The target was protein GrpE from Clostridiaceae.

Target sequence: MTNENVNEKDNLILKKEEQNEKMKEENIDSNQEVNEEKEILDDKSKEIEELRQKLSDKENECQSYVDLLKRTMADFDNFRKRTQKEKETIYTDGFVDAIKELLPVLDNLERAVAHVEDNESNPLVEGIQMTLKLFKDTLQKMGVEEIKSEGEKFDPNYHNAIMHVQDENYDENIIVEVFQKGYKYKDKIIRYSLVKVAN

Starting nanobody sequence: QLQLVESGGGLVQPGGSLRLSCEASGFAVGLNSMAWYRQAPGKQRELVAFILQNGRTGYADSVKGRFTISRDNAKNTVYLQMNSLRPEDTAIYYCAKLGYDDPPLIVDYWGKGTPVTVSS

In silico complex, binder last:
Amino acid sequence: MTNENVNEKDNLILKKEEQNEKMKEENIDSNQEVNEEKEILDDKSKEIEELRQKLSDKENECQSYVDLLKRTMADFDNFRKRTQKEKETIYTDGFVDAIKELLPVLDNLERAVAHVEDNESNPLVEGIQMTLKLFKDTLQKMGVEEIKSEGEKFDPNYHNAIMHVQDENYDENIIVEVFQKGYKYKDKIIRYSLVKVAN
Amino acid sequence: QLQLVESGGGLVQPGGSLRLSCEASGFAVGLNSMAWYRQAPGKQRELVAFILQNGRTGYADSVKGRFTISRDNAKNTVYLQMNSLRPEDTAIYYCAKLGYDDPPLIVDYWGKGTPVTVSS
């Protein structure tokens, strides 16, 4: 249904030509519209494809930022955990060292009290005994515990044997004397007990 | 520079007495745990007596009641008074500075030793 000559001029021919011209114009306009619509559709299809590619690129870029963020947050969390653990270790080590330096004072107080005769009661001796009790109670409140030693089985994780004896009255590896008390704080040894071990 | 100088060893008859001295330099004996060891010919070195920083003492069963360890912080010296000596006490006697409280017990520094001979 193509009319190639839109310039025909008679009434019937003109009507036919007008119809043909209209149809040709419609066909030309329709072909132009179809070609323009096809070019517009092709341009929009190209634009859609370009936008889809840009969207994919942005989605990949967003995913890359998400991955970077996750990695950065994991690194920060690991640093935070490491720093907190380091801070706890530094505090604990400093506390243990400080207590270790005070233990000779405690040992000397205990030796002083041990040398008091029964008939030497006076306010000074009583004051020293009360001070010794307060010192021990304070260590206990701070979480410093005396290592169980006398009568216990020797354990090199807690005790240091300076002397060994053979004594048939004791089972194997039994602590029979404590020469110096050991102390611990949580799972840390401040000072090992210095002991005599039978068998 | 740490140094332990023993003296007072020698020849003595059974039942006699000797007093060993150990003069320390480079550290304070009153702030440390000190010991006497002995080594008889062909035997392992053995602990005889010790005095801890806090003044607590201990003795091997073979010498208990006969030997006394002491110290004089002003002279920076550790002593071993040996009474009622027996031939089995014959040995080289070494002064020692005891090291860490951590197991195992470690001797930080040995003296050169002083010989003691008990014979009739």

Every structure and binding effect described here was predicted by computation, not measured.

## Step 1: Y59S

We began with Y59S in the binder's CDR2, numbering sequentially along each chain. Tyr59 only grazed the target's Met163. With this change, the binder likely ranked alongside the starting design, which remained the parent sequence. Serine grazed the same methionine, and although binder Asn54 lost its packing against target Asp107, the aromatic ring seemed dispensable.

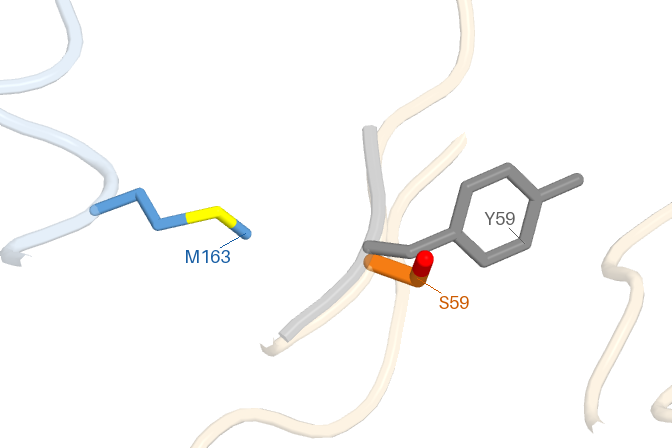
Y59S beside target Met163, with the old side chain in gray, the new one in orange and target residues in blue. Each close-up shows one of several predicted models, with close polar atoms joined by dashes; a bond that most other predictions lack is treated as absent in the text.

## Step 2: D101S

D101S changed a CDR3 aspartate that lightly touched the target's Asn160 and Tyr192. The model suggested that this left affinity higher than before, and the variant became the parent sequence. Ser101 merely brushed Tyr192, while binder Gln53 gained a hydrogen bond to target Asn108. The benefit may have been indirect, with the loss of a charge letting the binder settle differently.

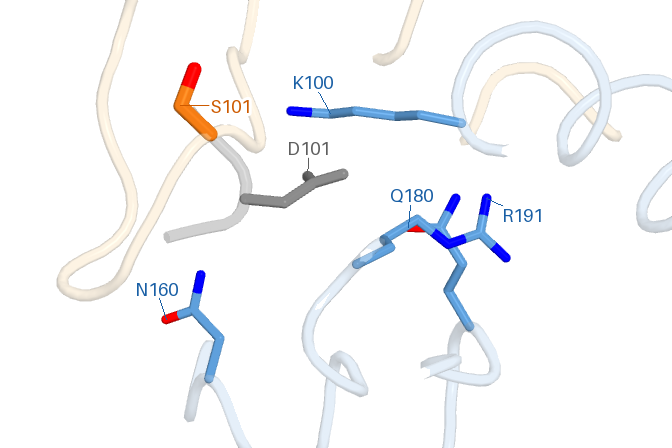
D101S with target Lys100, Asn160, Gln180 and Arg191.

## Step 3: F50S

Next came F50S in CDR2, where Phe50 rested against the target's Ile162, Met163 and Phe179. The result was predicted to be a far looser binder than the parent sequence. It could not be placed reliably on the target. Presumably a small, polar serine could not cover the hydrophobic patch as the ring had.

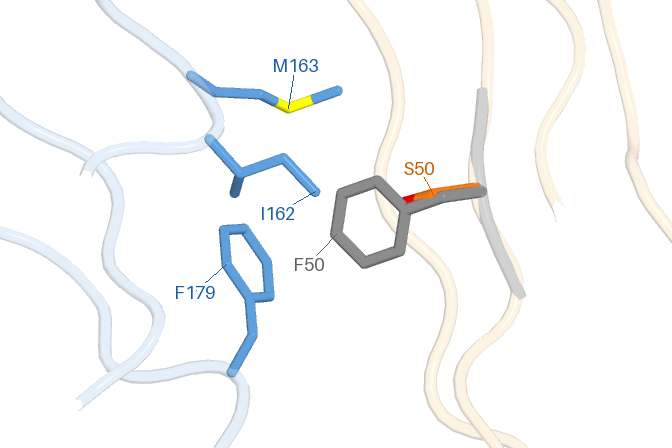
F50S laid onto the parent's pose, with target Ile162, Met163 and Phe179.

## Step 4: P103G

P103G replaced a CDR3 proline that packed against the target's Asn160 and Tyr192. With glycine, the binder likely ranked level with the parent sequence, so proline stayed. Gly103 only skimmed those residues, but binder Leu105 gained packing against target Asn160 and Leu194, which may have made up the difference.

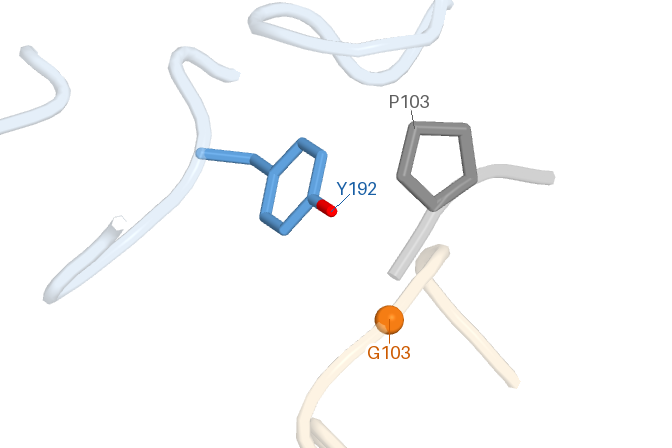
P103G with target Tyr192, the old binder laid onto the new pose.

## Step 5: F50L

F50L put leucine in place of the binder's ring that lay against target Ile162, Met163 and Phe179. The model suggested that affinity fell far below that of the parent sequence. No dependable bound structure emerged. Hydrophobic character alone was apparently not enough, perhaps because a branched leucine lacks the reach and flat face of phenylalanine.

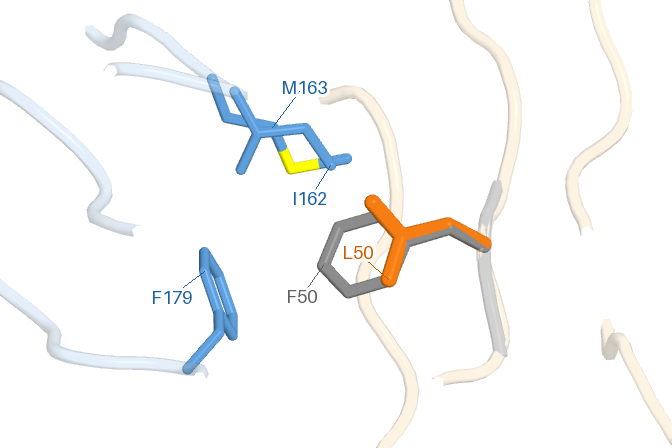
F50L laid onto the parent's pose, with target Ile162, Met163 and Phe179.

## Step 6: Q53K

The change under evaluation was Q53K. In CDR2, Gln53 leaned on the target's Pro104 and hydrogen-bonded to its Asn108, both in a helix. The variant was expected to bind much more loosely than the parent sequence, and its position on the target was uncertain. A neutral amide can both donate and accept hydrogen bonds, and the longer, charged lysine, which only donates, probably fitted this spot poorly.

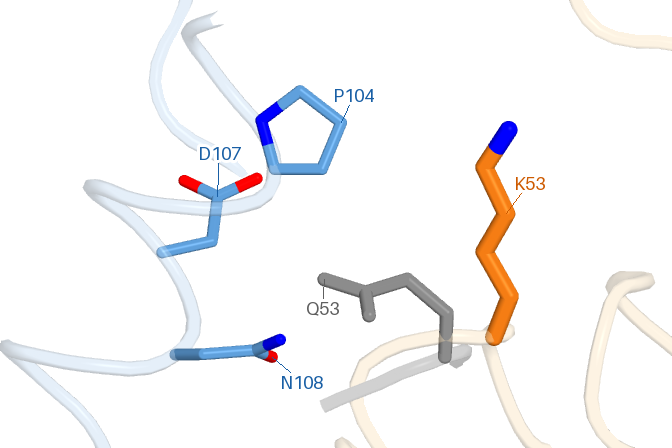
Q53K with target Pro104, Asp107 and Asn108.

## Step 7: R56Q

R56Q altered a CDR2 arginine that formed a salt bridge with target Glu177, hydrogen-bonded to the backbone of Val178 and lay against Phe179. With glutamine, the binder likely ranked far below the parent sequence. Gln56 made only glancing contact with target Arg111 and Phe179. Binder Gln53 also lost its hold on target Pro104 and Asn108, and binder Asn54 its packing against target Asp107. Arginine's charge and length may therefore have steadied the whole loop.

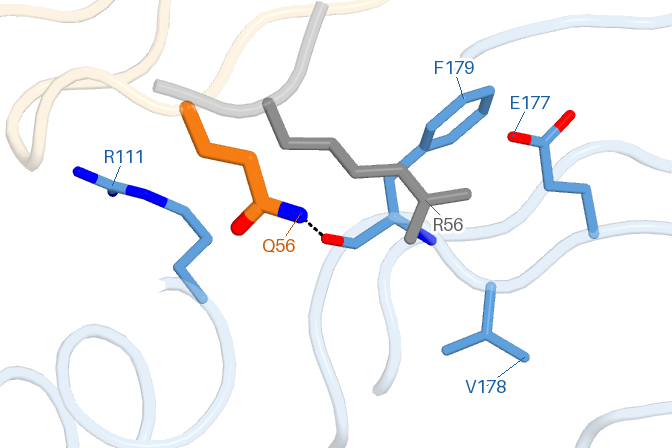
R56Q with target Arg111, Glu177, Val178 and Phe179.

## Step 8: P104S

P104S concerned the binder's own Pro104, in CDR3, which just brushed target Asn160. The model suggested that affinity stayed about where it was, and the change was not kept. Ser104 had no lasting target contact, and packing was lost between binder Pro103 and target Asn160, and between binder Leu105 and target Ile162. Neither those contacts nor this proline's rigidity appeared essential.

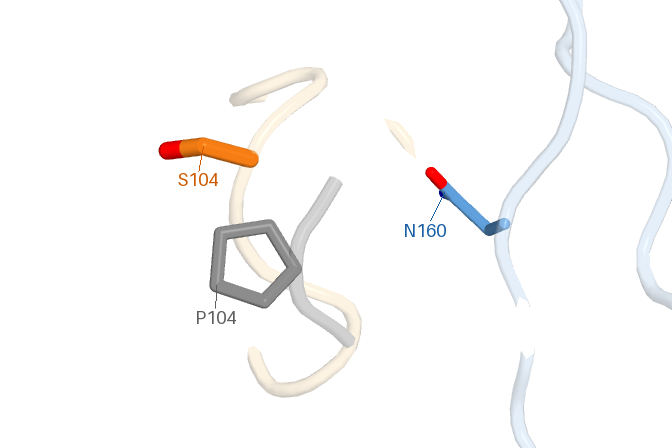
The binder's P104S with target Asn160.

## Step 9: G58M

G58M added a side chain in CDR2, where Gly58 had faint contact with target Met163 and Phe179. The resulting binder was computed to be far looser than the parent sequence. With no trustworthy structure of the complex, the cause was unclear. Methionine may have crowded the interface, or the backbone may have needed glycine's freedom.

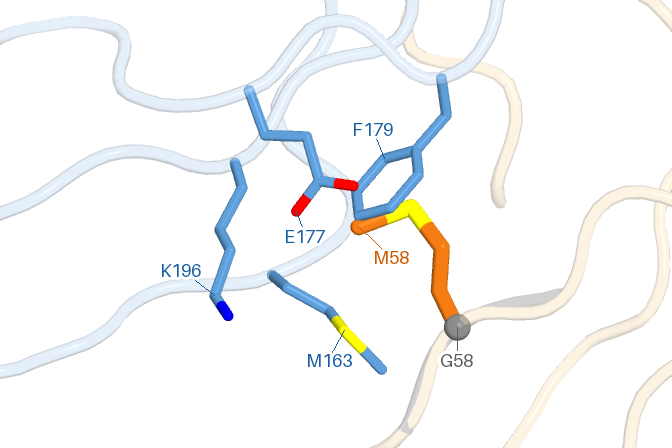
G58M laid onto the parent's pose, with target Met163, Glu177, Phe179 and Lys196.

## Step 10: T57Y

Next door, T57Y replaced a threonine that lightly touched target Arg111 and Phe179. With tyrosine, the binder likely ranked far beneath the parent sequence.

Tyr57 only grazed Phe179, but contacts shifted around it. Binder Asn54 gained a hydrogen bond to that residue's backbone, while target Arg111 lost its packing with Asn54 and its hydrogen bond to the backbone of binder Gly55. Binder Arg71 came close to the similarly charged Arg111, and the salt bridge from binder Asp61 to target Lys196 disappeared. The bulky ring plausibly forced a poorer fit.

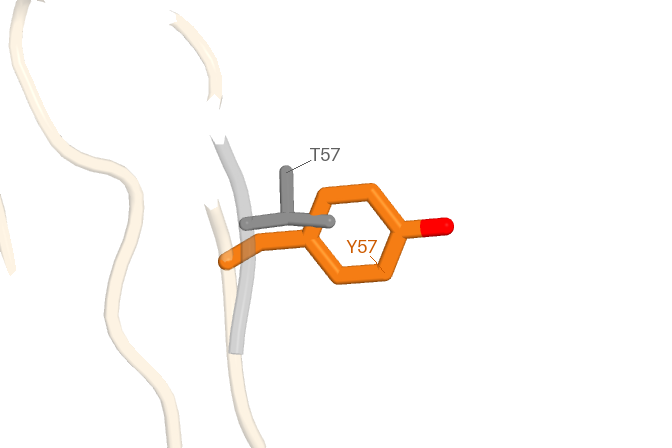
T57Y, with no target residue near enough to be drawn.

## Step 11: F50V

F50V tried valine where the binder's Phe50 met target Ile162, Met163 and Phe179. The model suggested much lower affinity than the parent sequence had, and it offered no reliable bound arrangement. Like leucine, valine was hydrophobic but probably too small, and of unsuitable shape, to stand in for the ring.

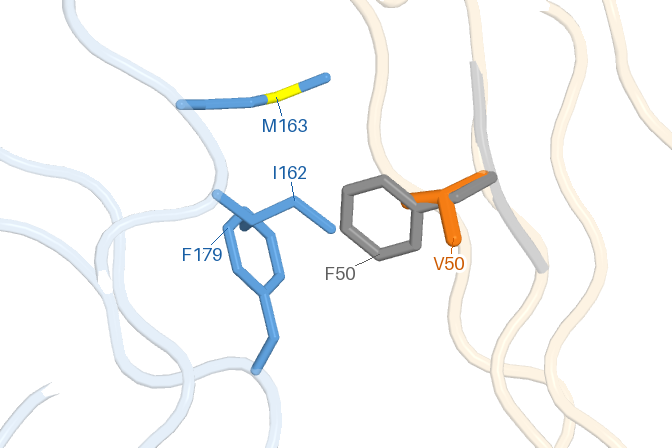
F50V laid onto the parent's pose, with target Ile162, Met163 and Phe179.

## Step 12: R56L

R56L returned us to the binder's arginine that engaged target Glu177, Phe179 and the Val178 backbone. This variant was predicted to bind far more loosely than the parent sequence. Leu56 still packed against Phe179, but the salt bridge and backbone hydrogen bond were gone, as was the bond from binder Gln53 to target Asn108. Taken with R56Q, this implied that neither packing nor neutral polarity could replace arginine's long, charged side chain.

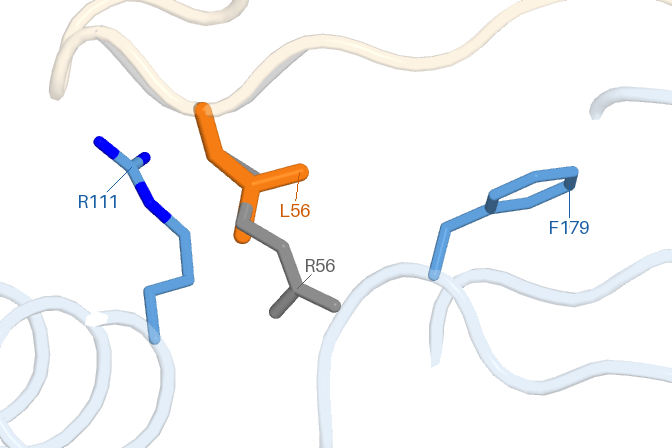
R56L with target Arg111 and Phe179, the old binder laid onto the new pose.

## Step 13: P104R

P104R swapped the CDR3 proline that brushed target Asn160 for arginine. With this change, the binder likely ranked above the parent sequence, and it became the new parent, still carrying D101S.

Arg104 made no persistent target contact. Binder Pro103 and Leu105 lost their packing against target Asn160 and Ile162, respectively, just as with serine, so the contacts did not explain the gain. Since serine had made little difference, arginine's charge or its influence on the loop may have mattered more than the removal of proline.

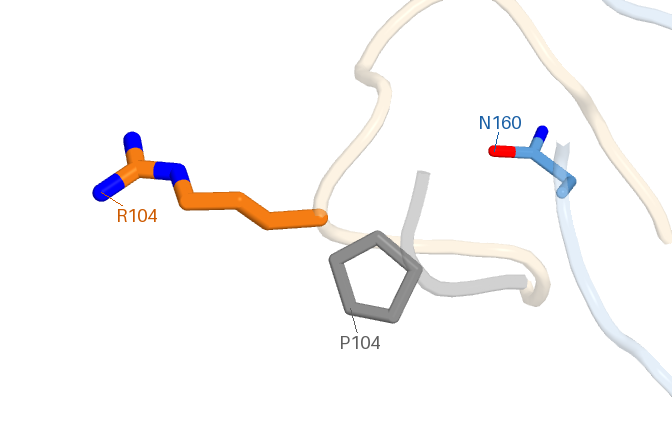
The binder's P104R with target Asn160.

## Step 14: S33D

S33D took us to CDR1, where Ser33 had no consistent contact with the target. The model suggested that affinity was essentially unchanged, and the parent sequence stood. Asp33 did form a hydrogen bond to target Gln180, but the cost of stripping water from a carboxylate may have cancelled the benefit.

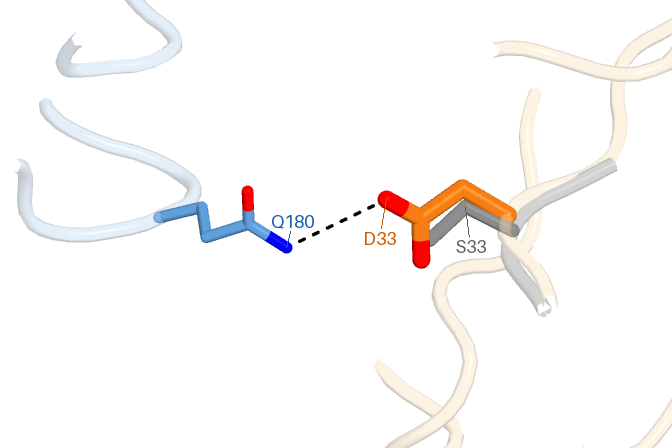
S33D with target Gln180.

## Step 15: F50S

F50S was evaluated again, now in the parent sequence containing Arg104, where Phe50 packed against target Ile162 and Phe179. The result was predicted to be a far looser binder, again with no credible placement on the target. The altered CDR3 apparently could not compensate for the missing ring.

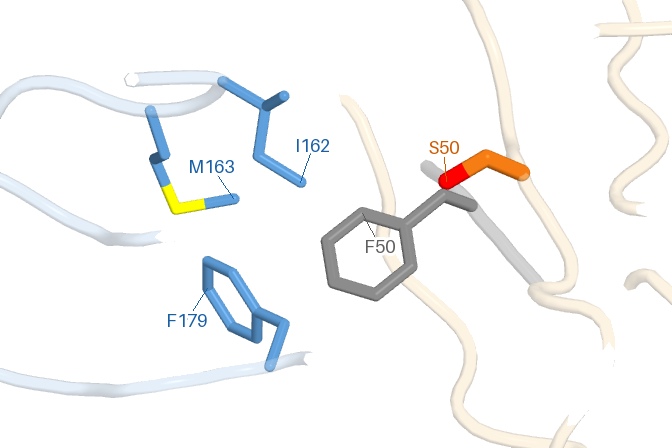
F50S with target Ile162, Met163 and Phe179.

## What the predictions favored

The best design carried D101S and P104R. It was predicted to bind far better than the starting sequence, and its interface was modelled with confidence.

Final sequence: QLQLVESGGGLVQPGGSLRLSCEASGFAVGLNSMAWYRQAPGKQRELVAFILQNGRTGYADSVKGRFTISRDNAKNTVYLQMNSLRPEDTAIYYCAKLGYSDPRLIVDYWGKGTPVTVSS

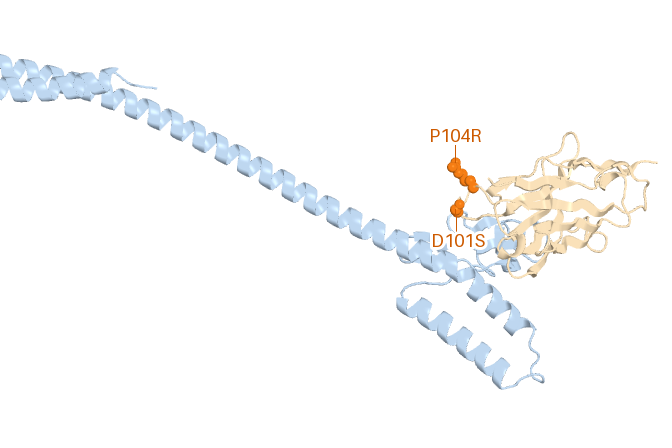
The whole final complex, with the target in pale blue, the binder in pale orange and the side chains changed by D101S and P104R as orange spheres.

So what did this target want from a binder? The predictions favored an interface carried by CDR2. Against the target's strands and adjoining loop, they preferred an aromatic phenylalanine at binder position 50, covering Ile162 and Phe179, and an arginine at 56, reaching Glu177 and the nearby backbone. Against the target's helix, they preferred glutamine's neutral amide to lysine at 53. Binder Asn54 and Gly55 added hydrogen bonds to that helix, and Leu47, Leu52 and Ile106 added hydrophobic packing, though none of these was varied.

In CDR3, the predictions favored serine over aspartate at 101 and arginine at 104, although neither made substantial target contact. Binder positions 33, 59 and 103 tolerated the changes tried. The things to avoid were smaller, nonaromatic residues at 50, uncharged replacements at 56, lysine at 53, and bulky side chains at 57 or 58, where light contact with the target did not mean there was room to spare.